Researcher: The target is the cell wall targeting domain of glycylglycine endopeptidase ALE-1.

Target sequence: DYKDDDDKVKLYKTNKYGTLYKSESASFTANTDIITRLTGPFRSMPQSGVLRKGLTIKYDEVMKQDGHVWVGYNTNSGKRVYLPVRTWNESTGELGPLWGTIK

Starting minibinder: DEDEEDEQYDANIVAQLAQTLRQVRQRIRRVQRLYRRSGRRSAQLARRIRALRREYRAVRGYYYDYYRRWRAARRRRRRRRRRQ

Modelled complex:
Amino acid sequence: DYKDDDDKVKLYKTNKYGTLYKSESASFTANTDIITRLTGPFRSMPQSGVLRKGLTIKYDEVMKQDGHVWVGYNTNSGKRVYLPVRTWNESTGELGPLWGTIK
Amino acid sequence: DEDEEDEQYDANIVAQLAQTLRQVRQRIRRVQRLYRRSGRRSAQLARRIRALRREYRAVRGYYYDYYRRWRAARRRRRRRRRRQ
């Protein structure tokens, strides 16, 4: 029953590739077209597709990498997709505006 | 279903990941050249080199993981075809 300020430090884990990540299930609705990526949360990764403005996805993972906060989800075809939703300054922790809404 | 899970891995993506690795390496080499031309005195360029090297290692890790899964999926598909 200890879930105070220290939970903030323990919310993100680091995977073997250096990506900060945590489990979080929610819905994201884009307010702009956003390129989605395959394989991992880097803009250098191959494009999976585009999440069009106004469309909603349900994600189960949040990550910090490559100057962004990313969400991860599976498409209907079973592919794992990575979507950047806002900028993240690695040095300061500062977050940019969200490119949509989360519910 | 094993067939659906195996189909999420394909050779085109393996090739695209290999190209991504080459592109990150090329970026590293370009920034290293600029850094040397600055007399190795630019803290900004040194930080960019370190960041790009971290990206290269991470992308390489994701690539090797994908490649291994693709190899395994291809082996399972070949086994299933021989049984048919």
């Amino acid at each position: 029953d200890y879930k105070d300020d220290d939970d903030k430090v323990k919310l993100y884990k680091t995977n073997k590739y250096g990506t900060l990540y945590k489990s979080e299930s929610a819905s994201f609705t884009a307010n702009t077209d956003i390129i989605t990526r395959l394989t991992g949360p880097f803009r250098s990764m191959p494009q999976s597709g585009v999440l069009r403005k106004g469309l909603t996805i349900k994600y189960d993972e949040v990550m910090k990498q490559d100057g962004h906060v990313w969400v991860g989800y599976n498409t209907n075809s079973g592919k794992r997709v990575y979507l950047p939703v806002r900028t993240w300054n690695e040095s300061t922790g500062e977050l940019g505006p969200l490119w949509g809404t989360i519910k | 279903d094993e067939d659906e899970e195996d189909e999420q891995y394909d050779a085109n993506i393996v090739a695209q990941l290999a190209q991504t690795l080459r592109q990150v390496r090329q970026r590293i080499r370009r920034v290293q050249r600029l850094y040397r031309r600055s007399g190795r005195r630019s803290a900004q360029l040194a930080r960019r080199i370190r960041a790009l090297r971290r990206e290269y290692r991470a992308v390489r890790g994701y690539y090797y993981d994908y490649y291994r899964r693709w190899r395994a999926a291809r082996r399972r598909r070949r086994r299933r075809r021989r049984r048919q």

Modeller: Every structure and binding outcome here is computed rather than measured.

Researcher: Suppose Y9->F were present in the binder. Would it bind more poorly?

Modeller: No, it is predicted to be about as good as before. Neither ring at this first-helix position makes steady contact with the target. The starting design remains the running best.

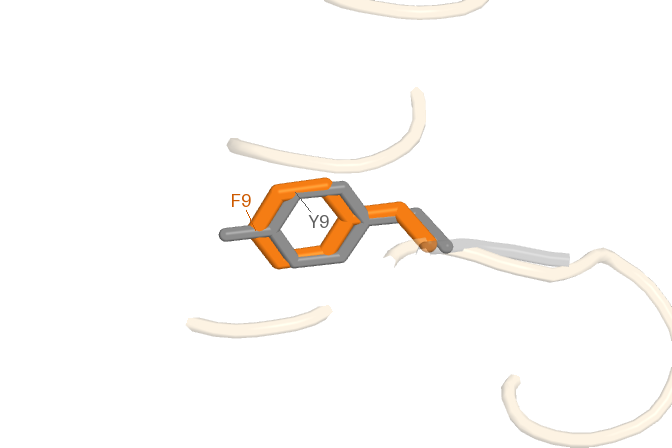
Y9->F, with the old side chain gray and the new one orange; target residues, otherwise blue, are too distant to appear. Throughout, dashed lines are the polar contacts of just the one model drawn; a bond that most other predictions lack is treated as absent in the text.

Researcher: After R54->N, V59->M and G61->V in the second helix, does binding go down?

Modeller: Yes, predicted binding goes down. Binder M59 keeps valine's contacts with target F42 and M45, and binder V61 settles against target Y17. However, binder N54 no longer grazes target E90, and binder E55 loses its hydrogen bond to target S44. No single mutation can be blamed.

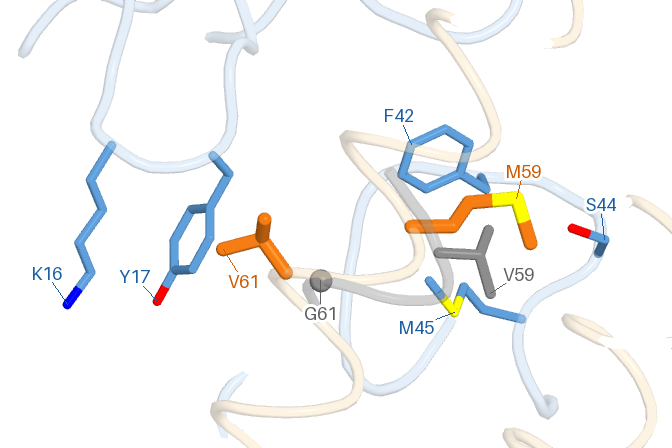
V59->M and G61->V beside target K16, Y17, F42, S44 and M45.

Researcher: Can Y62->R be regarded as beneficial?

Modeller: No, it is predicted to be highly detrimental. Binder Y62 lies against target Y17, M45 and the T39 to F42 loop, and hydrogen-bonds to target N15 and T19. With arginine, the binder cannot be placed reliably. This largely nonpolar patch probably suits a ring better than a flexible, charged chain.

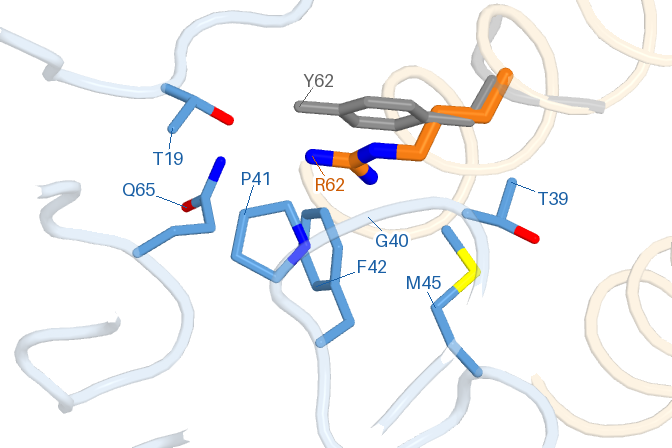
Y62->R, overlaid on the earlier pose, with target T19, T39, G40, P41, F42 and M45.

Researcher: Suppose Q16->G, R54->K and E55->L were present. Would this be a poorer binder?

Modeller: Yes, a much poorer one is predicted. Binder K54 forms a salt bridge with target E90, but binder G16 gives up most of glutamine's contact with target P46. Binder L55 still meets target F42, yet its side chain cannot hydrogen-bond to target S44. The losses apparently outweigh the new charge pair.

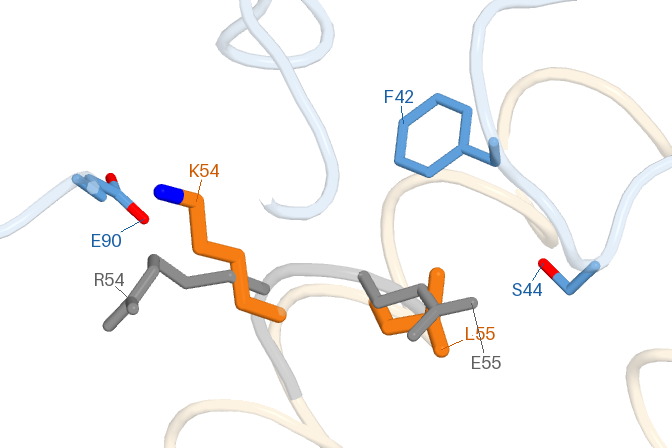
E55->L and R54->K with target F42, S44 and E90.

Researcher: After D65->K, does binding fall?

Modeller: No, predicted binding rises instead, and this becomes the running best. Either side chain only grazes target Y17, so local contacts don't explain it. Elsewhere, binder R54 gains a salt bridge to target E90, and binder I13 and Y66 reach target T39, while binder V59 loosens from target M45. The benefit may be indirect.

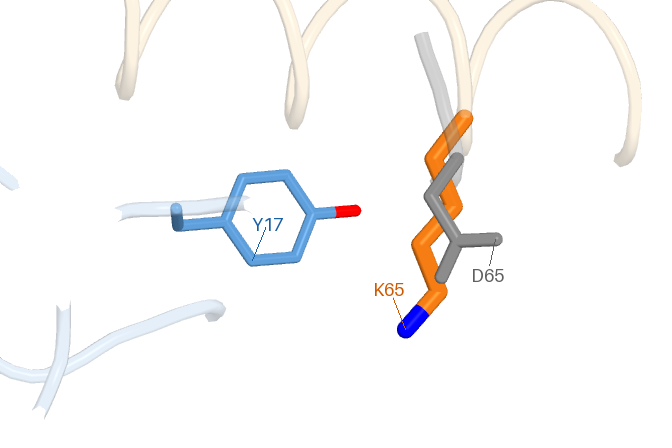
D65->K beside target Y17.

Researcher: With K65 carried forward, is T20->L beneficial?

Modeller: No, it is strongly detrimental in the prediction. Binder T20, in the first helix, hydrogen-bonds to the backbone of target S44. Leucine still touches that residue but has no hydroxyl, and the lost bond is a likely cost. Binder L17 also slips off target P46.

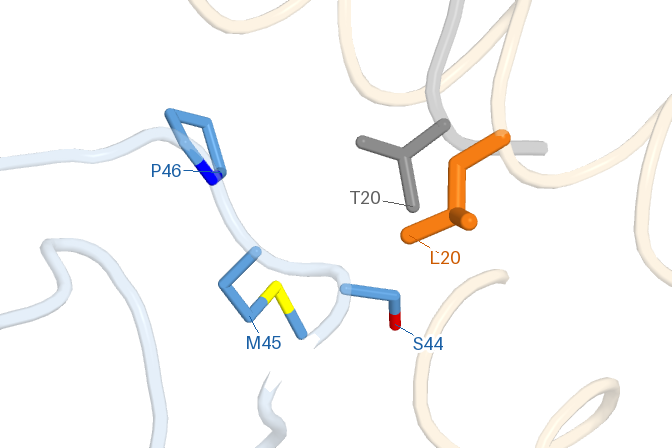
T20->L with target S44, M45 and P46.

Researcher: Suppose V24->I, R37->A and Y62->F were present. Would the mutant bind more poorly?

Modeller: Yes, it is expected to bind far more poorly. Binder residue 24 still only brushes target S44, binder residue 37 stays out of contact, and binder F62 keeps tyrosine's packing against target Y17, T39, G40 and M45. Binder I13 loses target T39, but the contacts hardly explain so large a drop.

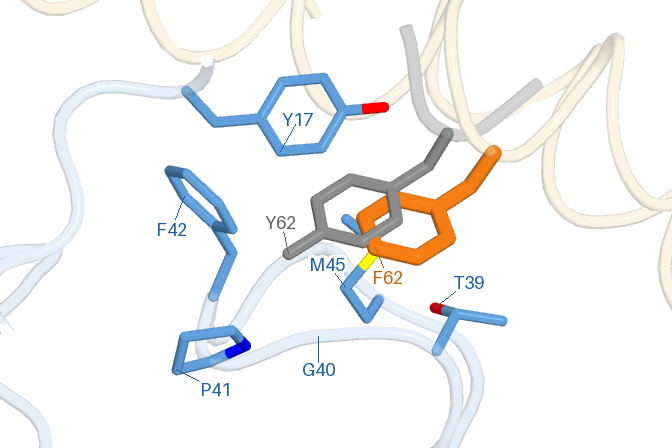
Y62->F with target Y17, T39 to F42, and M45.

Researcher: After T20->I, does binding go down?

Modeller: Yes, computed binding goes down. Isoleucine spreads across target S44, M45 and P46, which may be why it fares less badly than leucine. It still sacrifices the hydrogen bond to the target backbone, and extra packing seems not to replace that.

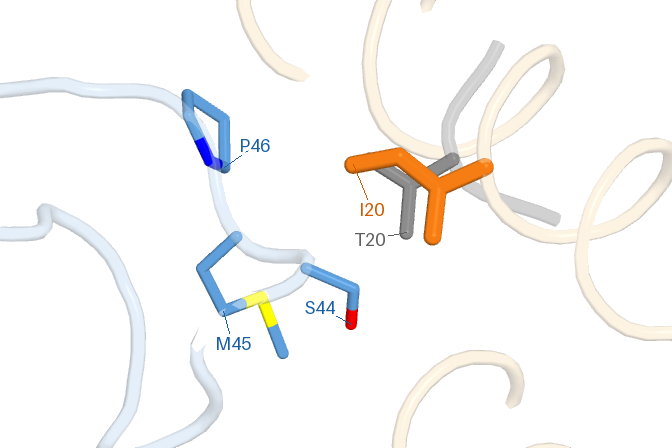
T20->I with target S44, M45 and P46.

Researcher: Can A58->W, G61->V and Y62->H be considered beneficial together?

Modeller: No, they are predicted to be very detrimental. Binder W58 extends beyond alanine's partners, target Y17 and F42, to target G40, P41 and M45. Binder W58 and H62 both hydrogen-bond to the target T39 backbone, but histidine loses most of tyrosine's packing. Binder V61 only skims target Y17, and the salt bridge to target E90 disappears. Tryptophan may be competing for the neighbouring ring's space.

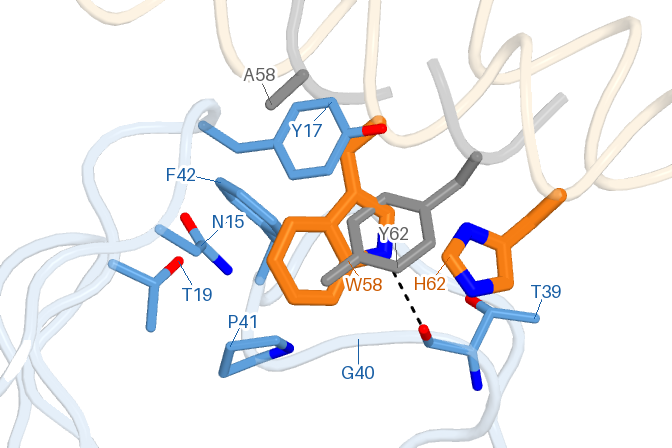
A58->W and Y62->H with target N15, Y17, T19 and T39 to F42.

Researcher: Suppose I13->V, T20->I and Y62->F were present. Would the binder be poorer?

Modeller: Yes, far poorer by prediction, with no dependable placement on the target. The mutations shorten binder I13, which rests on target L38 and T39, and remove hydroxyls from binder positions 20 and 62. T20->I is unfavorable alone, so it plausibly contributes.

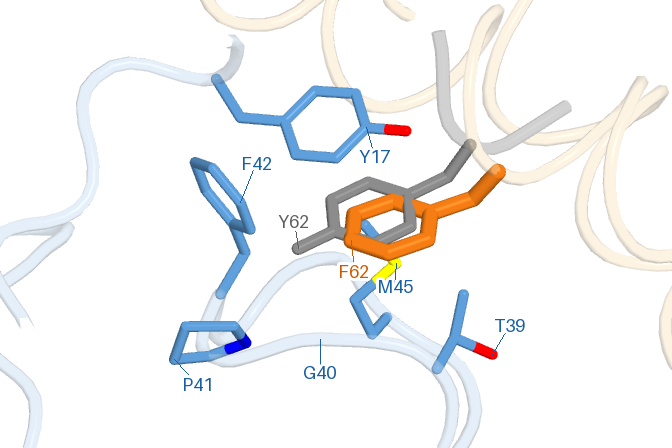
Y62->F among target Y17, T39 to F42, and M45.

Researcher: After Y62->F alone, does binding drop?

Modeller: Yes, modelled binding drops. The ring keeps target T39, G40 and M45 but loses target Y17, and binder I13 leaves target T39. Tyrosine shows no hydrogen bond here in the running best, so altered seating of the ring is a likelier cause than a broken bond.

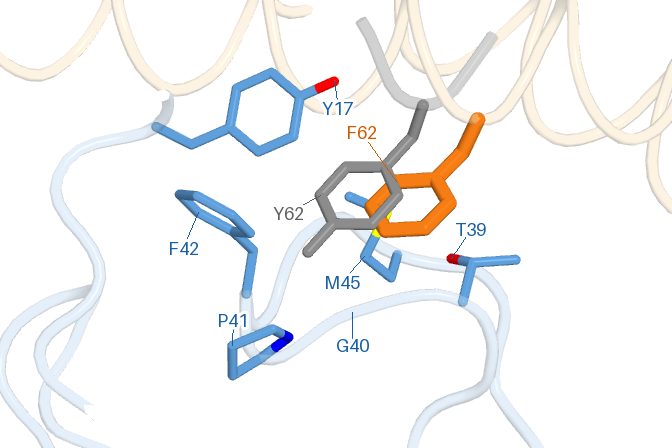
Y62->F beside target Y17, T39 to F42, and M45.

Researcher: Can I13->L, R27->K and G61->K be regarded as helpful?

Modeller: No, their predicted effect is detrimental. Binder residue 13 trades target L38 and T39 for P46, while binder residue 27 remains out of contact. Binder K61, R54 and R57 gather on target Y17, as binder Y62 loses target Y17 and G40 and the salt bridge to target E90 breaks. The new contacts may displace more useful ones.

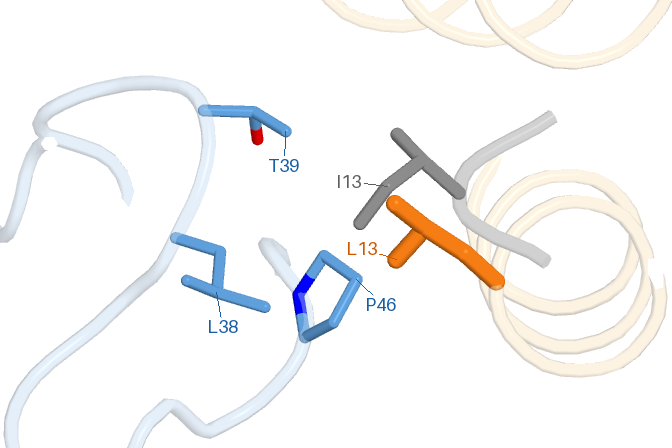
I13->L with target L38, T39 and P46.

Researcher: Suppose Y9->F were present now, alongside binder K65. Would binding be poorer?

Modeller: No, it is predicted to be about the same. Binder Y9 now rests against target K79, and phenylalanine also reaches target L38. The hydroxyl seems dispensable, but the added contact brings no clear gain, and the running best is unchanged.

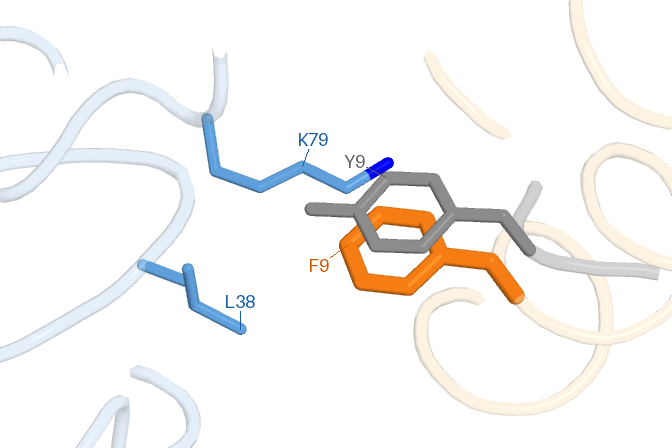
Y9->F with target L38 and K79.

Researcher: After A58->I, does binding go down?

Modeller: Yes, predicted binding falls sharply. Isoleucine touches target Y17 and F42 just as alanine does, but binder E55 loses its packing against target F42, and binder T20 its packing against target S44. A bulky side chain here probably props the surfaces apart.

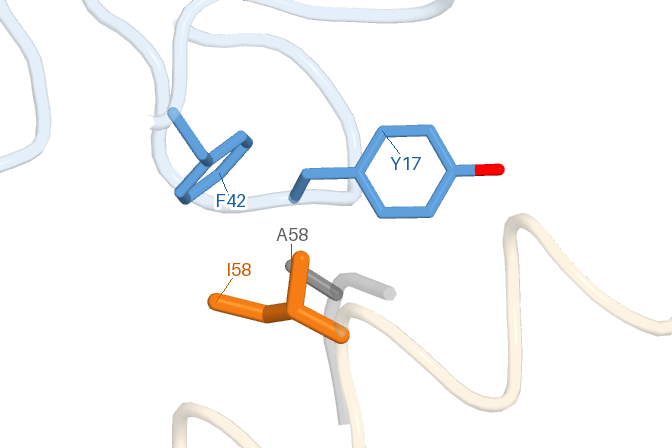
A58->I with target Y17 and F42.

Researcher: Are E55->R, Y62->N and Y66->S beneficial for engaging the target?

Modeller: No, they are predicted to be severely detrimental, and no reliable complex emerges. They reverse the charge beside target F42 and S44 and remove aromatic rings that rest on target T39. Lost packing is a plausible cause, though their effects cannot be separated.

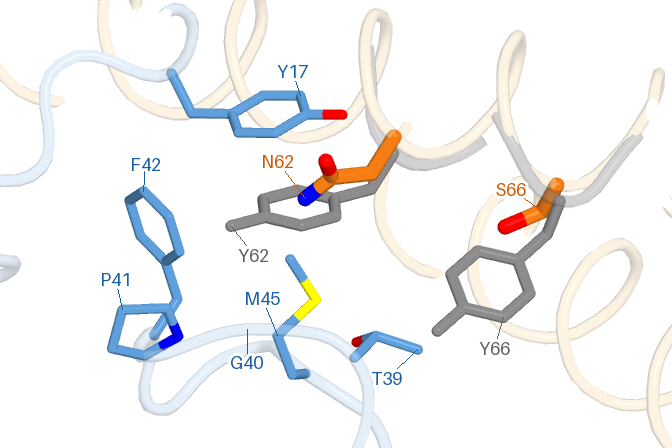
Y62->N and Y66->S, overlaid on the earlier pose, with target Y17, T39 to F42, and M45.

Researcher: Suppose Y9->F, V59->G and K65->D were present. Would this be a poorer binder?

Modeller: Yes, a far poorer one is expected. Binder F9 has no steady contact, binder G59 only brushes target F42 and M45, and binder I13 loses target T39. Binder Y62 regains hydrogen bonds to target N15 and T19 without rescuing the mutant. Undoing the favorable D65->K probably contributes, although that position still just grazes target Y17.

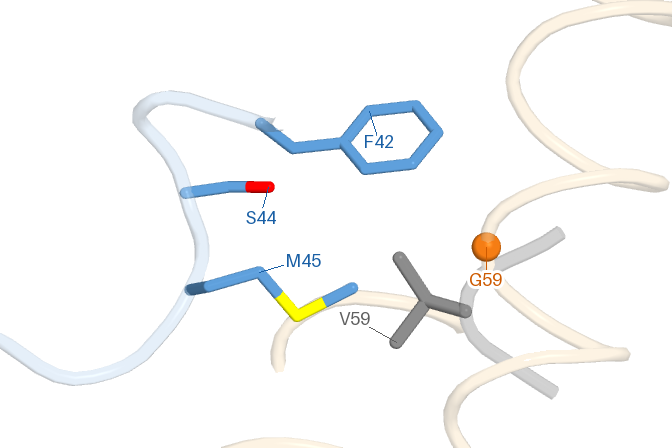
V59->G with target F42, S44 and M45.

Researcher: After E55->S, does binding decline?

Modeller: Yes, predicted binding declines steeply, and the binder's placement becomes uncertain. Binder E55 sits near the similarly charged target D66, so removing its charge might look attractive. But it also lies against target F42 and hydrogen-bonds to target S44, and serine may be too short to substitute.

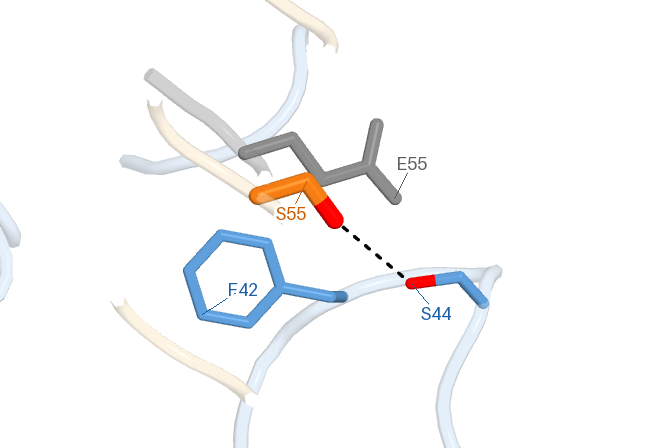
E55->S with target F42 and S44.

Researcher: Can Y9->F, V59->G and Y62->F together be regarded as beneficial?

Modeller: Yes, they are predicted to be beneficial, and this mutant, which retains K65, becomes the running best. Binder F9 adds target L38 to its contact with K79, and binder F62 adds target F42 to Y17, T39, G40 and M45. Binder G59 scarcely meets target M45. Glycine might give the ring room to settle, but no mutant isolates that. Since Y9->F alone is neutral and Y62->F alone unfavorable, context evidently matters.

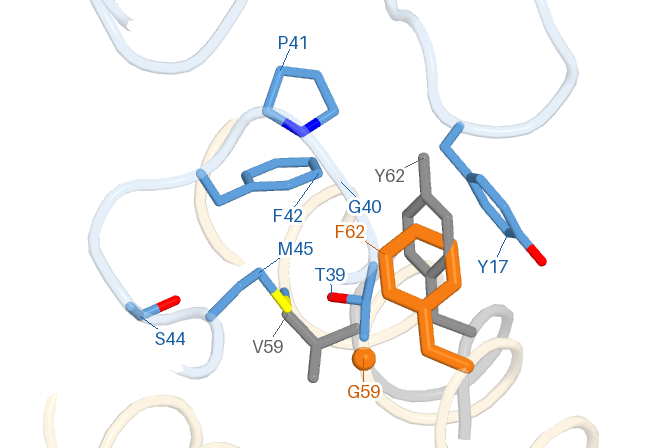
Y62->F and V59->G with target Y17, T39 to F42, S44 and M45.

Researcher: Suppose E55->N were added to that running best. Would it bind more poorly?

Modeller: Yes, much more poorly in the prediction. Asparagine keeps the contact with target F42 and the hydrogen bond to target S44, and removes the like charge near target D66. The contacts don't explain this loss.

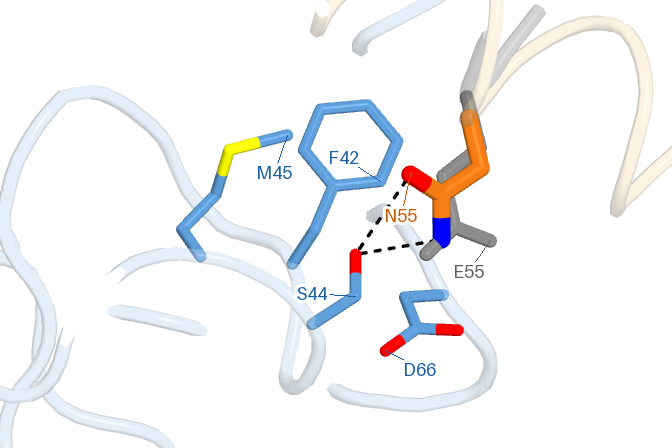
E55->N with target F42, S44, M45 and D66.

Researcher: Which design is best overall?

Modeller: The one carrying Y9->F, V59->G, Y62->F and D65->K. It is predicted to bind far better than the start, with a confidently modelled interface.

Final sequence: DEDEEDEQFDANIVAQLAQTLRQVRQRIRRVQRLYRRSGRRSAQLARRIRALRREYRAGRGFYYKYYRRWRAARRRRRRRRRRQ

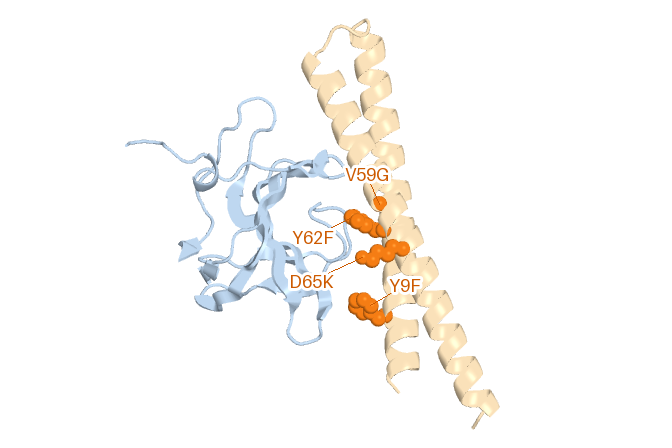
The final complex, with the target pale blue, the binder pale orange and side chains that differ from the start as orange spheres.

Researcher: What does this target want from a binder?

Modeller: The predictions favor two helices covering target Y17 and the loop from L38 to P46. On the binder's second helix, they favor an aromatic ring at 62, a small alanine at 58 and glutamate at 55, despite the nearby target D66. Phenylalanine at 62 comes out ahead only alongside binder F9 and G59. Lysine is preferred to aspartate at 65. Binder R54 pairs with target E90, binder R47 hydrogen-bonds to target S91, and binder Y66 covers target T39.

On the first helix, the predictions favor threonine at 20 for its hydrogen bond to the target S44 backbone. Binder I13, Q16 and L17 surround target P46, while binder F9 meets target L38 and K79.

They disfavor bulk at binder position 58, purely hydrophobic replacements at 20, charged or small polar residues at 62, and every replacement tried at 55. Extra contacts generally fail to pay when they disturb these central ones.